Biochemist: The target is a DUF4268 domain-containing protein from Bacteroidota.

Target sequence: MFSREEKKQLNTLFFQQFTQHMSSHKIVGGGGKNWDAYKTGIKGLYFRILTQPKVTLAIDLQFKDESIRELVYDQFCELRRLLASEWNEEPVYEKNTVYISGEPLSRISVSLDQVYFYNQEQWPEIMEWLEHKLVGLDSFWDTTGDILKDLVR

Starting minibinder: SFAELLKMLRDSLDDAKEVVDMVFNRLFGGDADGITAEDIEEFAASLKEVLGEEYDDEIDEVAELFKSQ

Backbone model:
Amino acid sequence: MFSREEKKQLNTLFFQQFTQHMSSHKIVGGGGKNWDAYKTGIKGLYFRILTQPKVTLAIDLQFKDESIRELVYDQFCELRRLLASEWNEEPVYEKNTVYISGEPLSRISVSLDQVYFYNQEQWPEIMEWLEHKLVGLDSFWDTTGDILKDLVR
Amino acid sequence: SFAELLKMLRDSLDDAKEVVDMVFNRLFGGDADGITAEDIEEFAASLKEVLGEEYDDEIDEVAELFKSQ
């Protein structure tokens, strides 16, 4: 199995290669150019690439006001058919969970089954999957981001 | 703990939480058994590398506060 140090080295290598993999795409729904630190334009609303326990693309809601977090979560539920269309699968919706920081979290996510992130032979499949899901999420945000911004104004 | 350090950095770098989360996941986002002084230094250095000099004082302040606990 991989040591903690080996995992850190593989994490660094993967995301260097992934940045290059994504170089043909431009973010249109959010700010900035960083797919791994996506700027949604809404404090408390984050798009995250997670590698453990499964390769996952997540929409994370961490508004300090619980009422706002629930309101935004409900809005994503209203938009679920559009999101499922952009991602070409039904996401997992978790209204109440906890982030690794201990902070309350609502999460909407898709995961890639039957891969292991530290198996470099699977990296082409993982990068292609992340690319398709990120581009779909960016398109979703380009379409719906103003709705969400108006909701939390 | 790593959870506590992550929360402190997210609170202090309120405008850069996306980067704080990304760096944390790159360094520790598999398994984190216990936090060492080297882990704190590595996290701080990686944040400075990605964010540039704008946040150096805030990053150093959190790192020192966390070490003093």

Structural biologist: All structures and binding outcomes here are predicted from models of the complex, not measured.

Biochemist: What does K7->H in the binder's first helix do?

Structural biologist: Predicted affinity is essentially unchanged, so K7 stays. The lysine only grazes target S101 and E103, while histidine rests against E103 with no evident benefit.

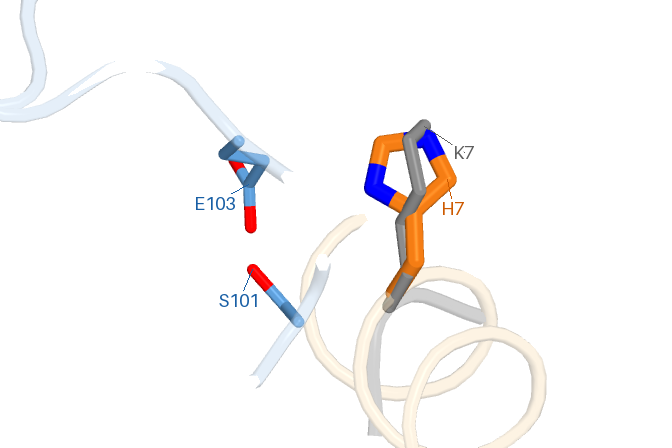
Binder K7->H near target S101 and E103, with the old side chain gray, the new one orange and target residues blue. Here and below, any dashes link polar atoms that lie close in one sampled model; the text follows the consensus of the predictions, so the two can differ.

Biochemist: What about M22->F with D39->I?

Structural biologist: The pair is predicted to diminish binding sharply and is dropped. Binder M22 lies against target D36 and A37, and binder D39 forms a salt bridge with target R4. The variant has no reliable docking position. A rigid ring might fit poorly, and isoleucine cannot pair with arginine, but the two effects cannot be separated.

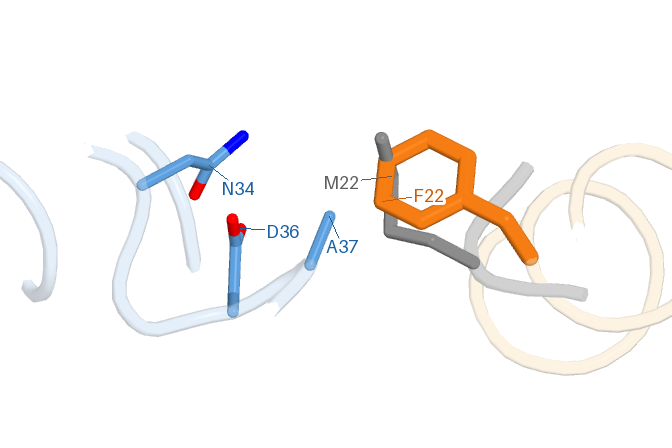
Binder M22->F with target N34, D36 and A37.

Biochemist: And R10->H with E42->I?

Structural biologist: Predicted affinity holds about level, so neither is kept. Binder R10 pairs with target E103 and hydrogen-bonds to Q62, but sits near the like-charged R48. Histidine keeps its packing on target Y99 and hydrogen-bonds to E103. I42 gives up the salt bridge to target K8, while binder D14 gains one with target K64. Gains and losses may cancel.

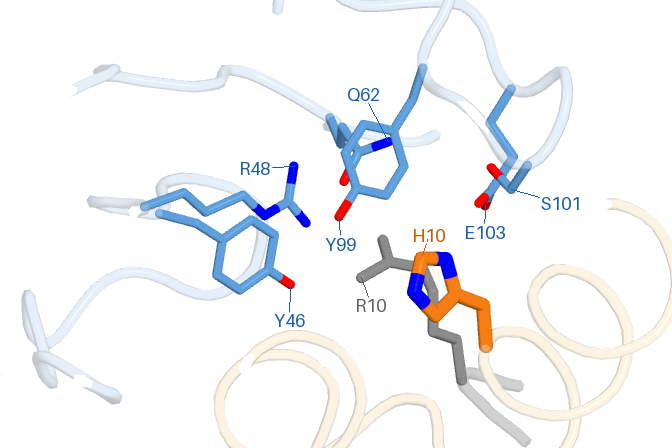
Binder R10->H with target Y46, R48, Q62, Y99, S101 and E103.

Biochemist: How does A3->D fare?

Structural biologist: Predicted affinity decreases steeply, and alanine stays. Its methyl group sits against target S101, whereas the aspartate variant cannot be placed with confidence. That spot may not accommodate a larger, charged group.

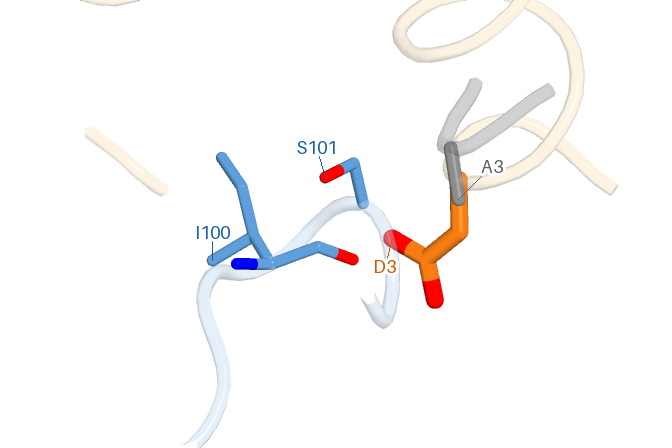
Binder A3->D beside target I100 and S101.

Biochemist: What happens with D21->F in the second helix?

Structural biologist: It is predicted to diminish binding greatly, so D21 remains. The aspartate forms a salt bridge with target R48 and a hydrogen bond with Y99. Phenylalanine's side chain can make neither, which may explain why no convincing complex emerges.

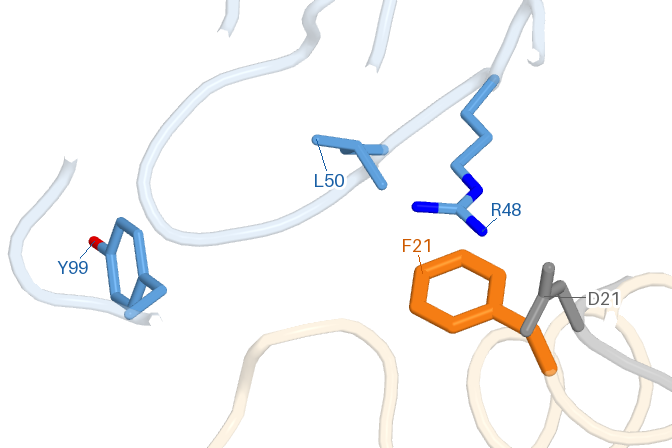
Binder D21->F with target R48, L50 and Y99.

Biochemist: And N25->Q?

Structural biologist: Predicted affinity increases, making this the best design so far. Asparagine only brushes target N11, L50, Y99 and I100, while glutamine hydrogen-bonds to target T51. Its extra methylene probably brings the amide within reach of that strand.

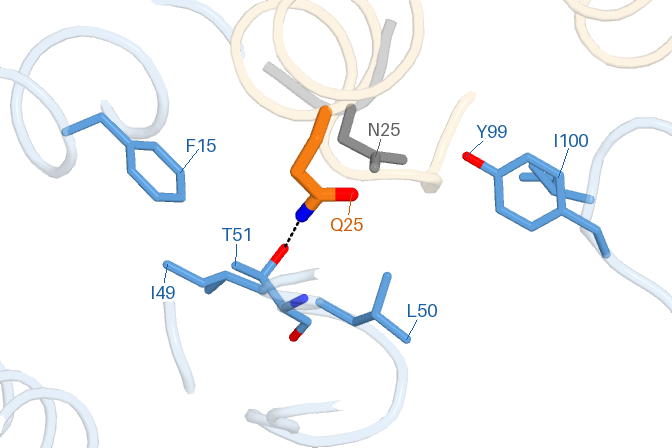
Binder N25->Q with target F15, I49, L50, T51, Y99 and I100.

Biochemist: What does A3->L do on that background?

Structural biologist: It is predicted to diminish binding and is set aside. Leucine contacts target I100 instead of S101. Binder Q25 gains contact with target F15, but binder L6 loses target Y99 and S101. Together with the aspartate result, this suggests that a small residue suits position 3 in this pose.

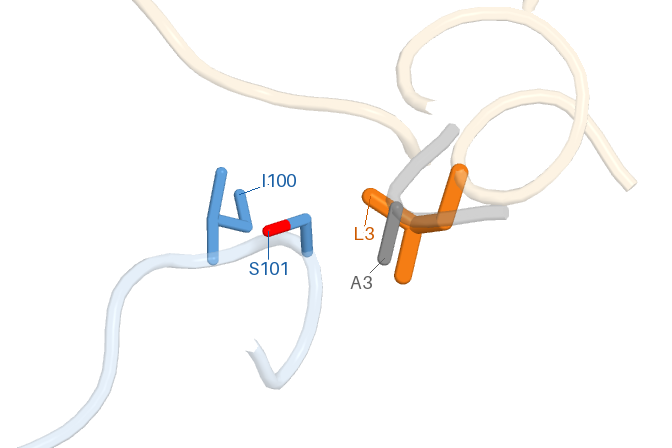
Binder A3->L beside target I100 and S101.

Biochemist: How about M22->L with F28->L?

Structural biologist: Together they are predicted to boost binding, and both join the best design so far. The binder shifts, and the leucines touch the target only lightly: L22 near D36, I49 and Y99, and L28 near R4, whereas F28 lay against K8. Binder R26 gains a hydrogen bond to the target's I49 backbone, but binder L6, D15 and K17 lose contacts. The new placement may be what helps, and neither substitution can be credited alone.

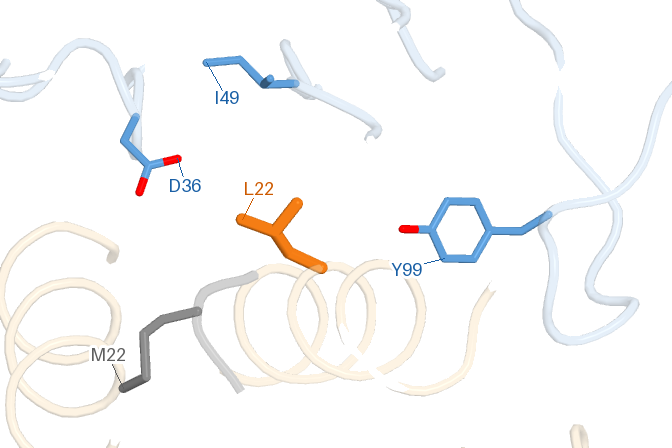
Binder M22->L with target D36, I49 and Y99, the old binder overlaid on the new pose.

Biochemist: What about L5->V?

Structural biologist: Predicted affinity decreases, so leucine is retained. L5 contacts target N11, while valine contacts T12. Binder R26 and L27 gain contacts, so the interface does not readily explain the decline. Valine's lower helix propensity might contribute.

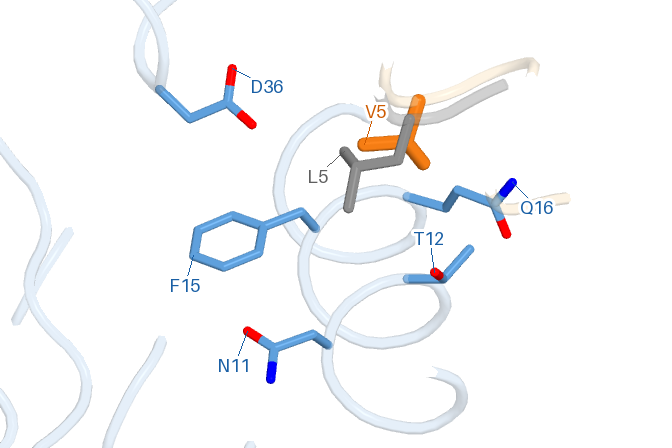
Binder L5->V with target N11, T12, F15, Q16 and D36.

Biochemist: And Q25->T?

Structural biologist: A large decrease in affinity is predicted, and Q25 stays. In the current pose, glutamine nestles against target L50, Y99 and I100 and hydrogen-bonds to the backbone of T51 and Q52. Threonine makes only a hydrogen bond to Y99, and the binder moves. It is probably too short to reach that backbone.

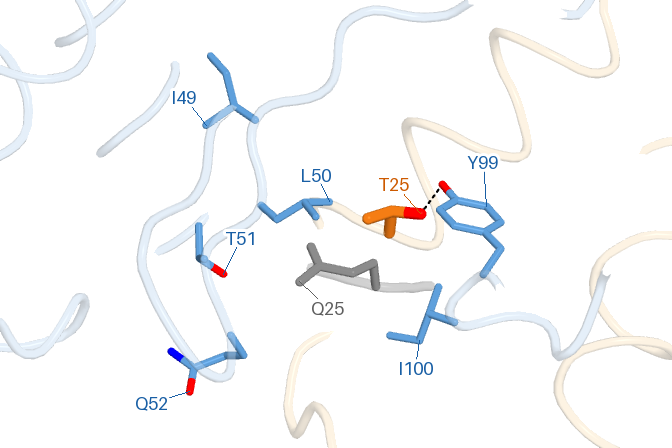
Binder Q25->T with target I49, L50, T51, Q52, Y99 and I100.

Biochemist: What comes of R26->Q?

Structural biologist: This substitution is predicted to boost binding and is carried into the best design so far. Arginine's salt bridge to target D36 goes, as do hydrogen bonds to target I49 and Y118. Glutamine keeps the contact with target F15, and its backbone hydrogen-bonds to N11. Meanwhile, binder S1 gains a hydrogen bond to target Q16, and binder L5 settles against target T12 and Q16. Better seating of the first helix may outweigh the lost bonds.

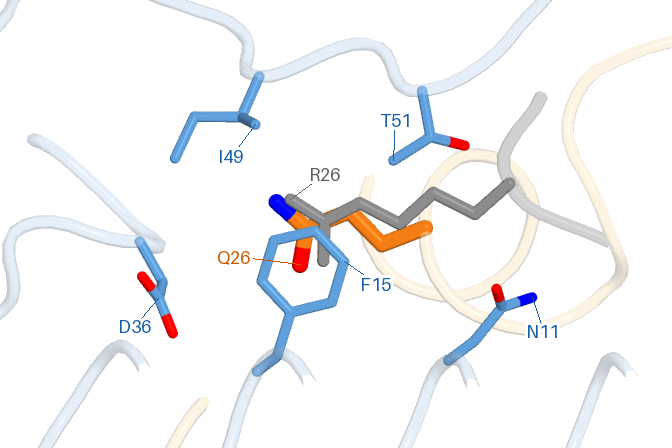
Binder R26->Q with target N11, F15, D36, I49 and T51.

Biochemist: What if Q25->V is combined with Q26->Y?

Structural biologist: Predicted affinity decreases, and both glutamines stay. Tyrosine preserves the contacts with target N11 and F15 and adds D36 and I49. Valine, however, touches only target Y99, losing L50, I100 and the hydrogen bond Q25 now makes to the I49 backbone. That loss could dominate, though neither substitution is tested alone.

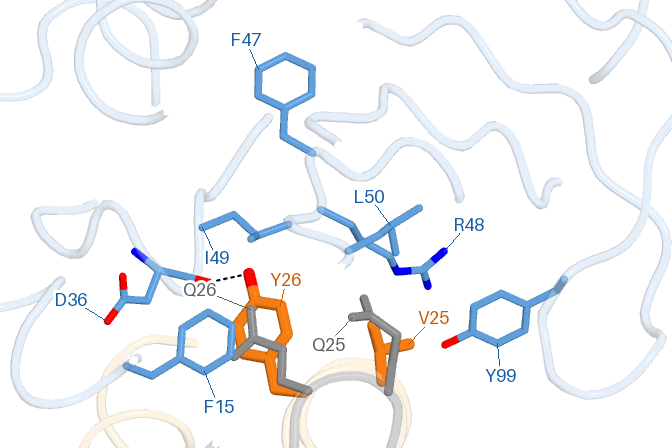
Binder Q25->V and Q26->Y with target F15, D36, F47, R48, I49, L50 and Y99.

Biochemist: How does F2->K turn out?

Structural biologist: It is predicted to diminish binding severely, so F2 is kept. The ring lies against target K8, whereas lysine finds no lasting partner. The binder shifts, and its D39, F43 and F66 lose their contacts with target R4, K8 and S101, respectively. Replacing a nonpolar surface with positive charge near those basic residues is a plausible cause.

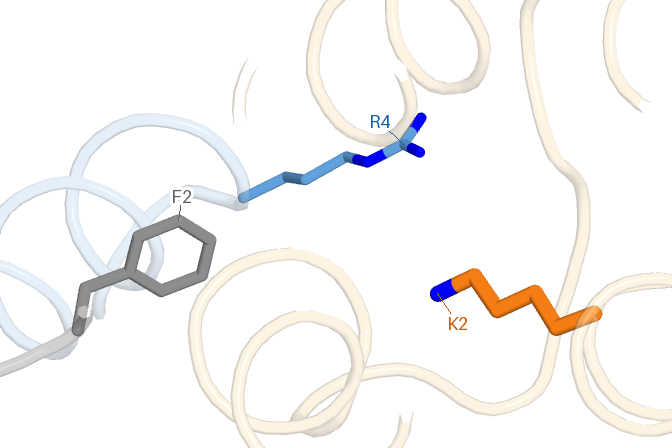
Binder F2->K with target R4, the old binder overlaid on the new pose.

Biochemist: And L27->I with D39->N?

Structural biologist: Predicted affinity decreases drastically, and the pair is discarded. Binder L27 rests on target N11 and binder D39 on target R4, but the variant yields no dependable pose. Altered branching or lost negative charge could be responsible. Both variants that replace D39 fare badly, yet each carries a second substitution.

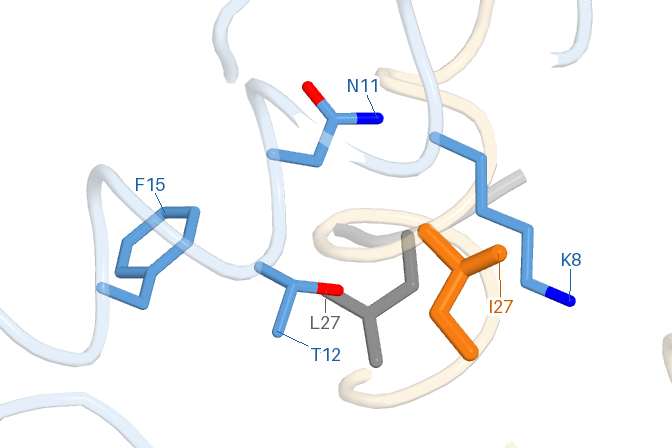
Binder L27->I with target K8, N11, T12 and F15.

Biochemist: What does F66->Y in the fourth helix do?

Structural biologist: The model predicts a large decrease in affinity, so phenylalanine stays. F66 sits against target I100 and S101, and with tyrosine the binder's placement becomes uncertain. The added hydroxyl may lack room or a hydrogen-bond partner.

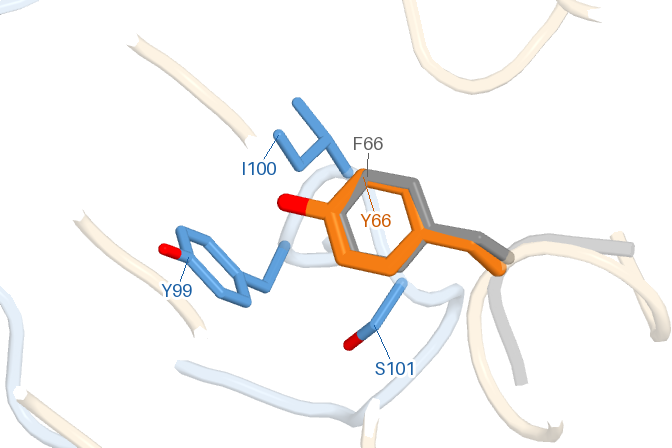
Binder F66->Y with target Y99, I100 and S101, the variant overlaid on the earlier design's pose.

Biochemist: What about L28->H?

Structural biologist: Histidine is predicted to diminish binding substantially and is not adopted. The backbone of this loop leucine hydrogen-bonds to target R4, while histidine merely skims target K8 and N11. The binder shifts, forming new bonds to target T51 and K8 but losing contacts made by its S1, F2 and L5. Leucine may help shape the loop so that the first helix stays seated.

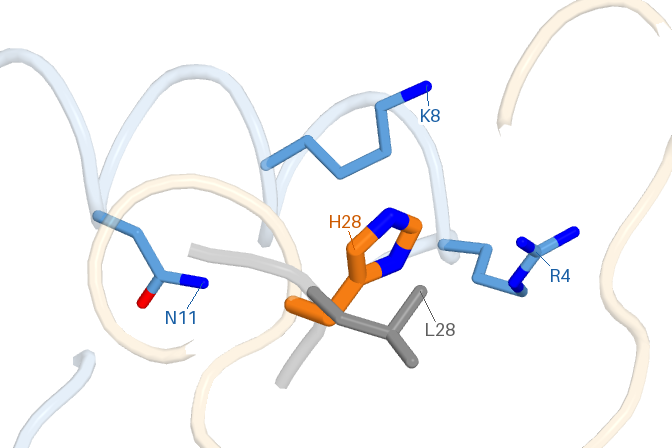
Binder L28->H with target R4, K8 and N11.

Biochemist: And Q25->E?

Structural biologist: Predicted affinity decreases markedly, so Q25 remains. Glutamate still touches target Y99 and I100 and hydrogen-bonds to Y99, but loses L50 and the bond to the I49 backbone. Binder D15 and E18 gain contacts, while binder S1, L5 and M8 lose some. Glutamate has glutamine's length but no side-chain hydrogen-bond donor, suggesting that this site needs both reach and a neutral amide.

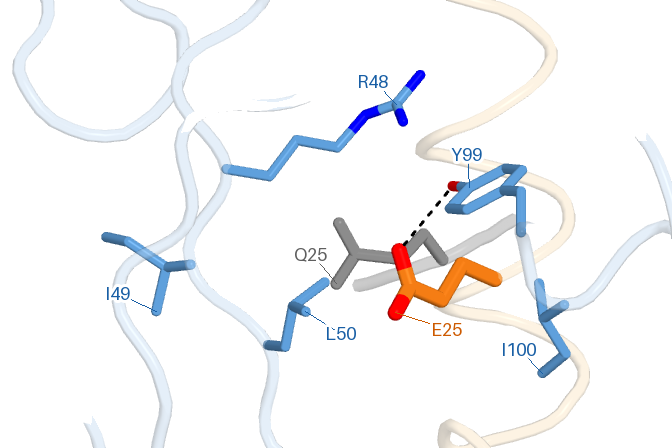
Binder Q25->E with target R48, I49, L50, Y99 and I100.

Biochemist: Which design is best overall?

Structural biologist: The one carrying M22->L, N25->Q, R26->Q and F28->L. Its interface is confidently modeled, and its predicted affinity is far above that of the starting design.

Final sequence: SFAELLKMLRDSLDDAKEVVDLVFQQLLGGDADGITAEDIEEFAASLKEVLGEEYDDEIDEVAELFKSQ

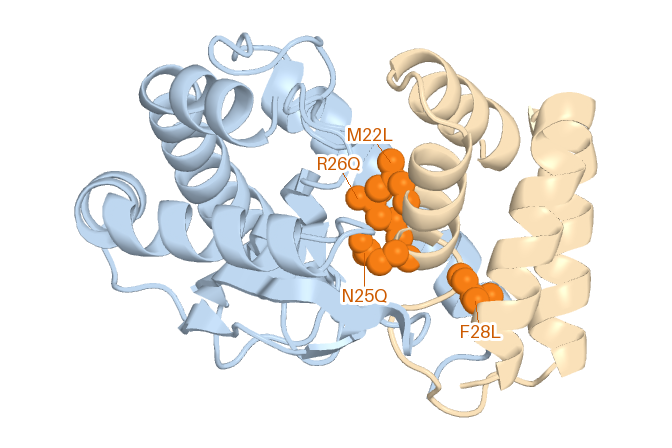
The final complex, with the target pale blue, the binder pale orange and side chains that differ from the start as orange spheres.

Biochemist: So what does this target want from a binder?

Structural biologist: The predictions favor glutamine at binder position 25, reaching the target's I49 backbone while lying against L50, Y99 and I100. At 26 they prefer glutamine to arginine, beside target N11 and F15. They also favor nonpolar side chains of particular shapes: F2 against target K8, L5 against target T12, F15 and Q16, F66 against target I100 and S101, and the leucine pair at 22 and 28. Aspartate is worth keeping at 21, beside target Y99, and more tentatively at 39, near target R4.

They disfavor shorter or acidic residues at 25, lysine at 2, valine at 5, phenylalanine at 21, histidine at 28, tyrosine at 66 and, at least in the early pose, larger residues at 3. Throughout, the predictions seem to reward the fit of the whole binder more than any one added salt bridge.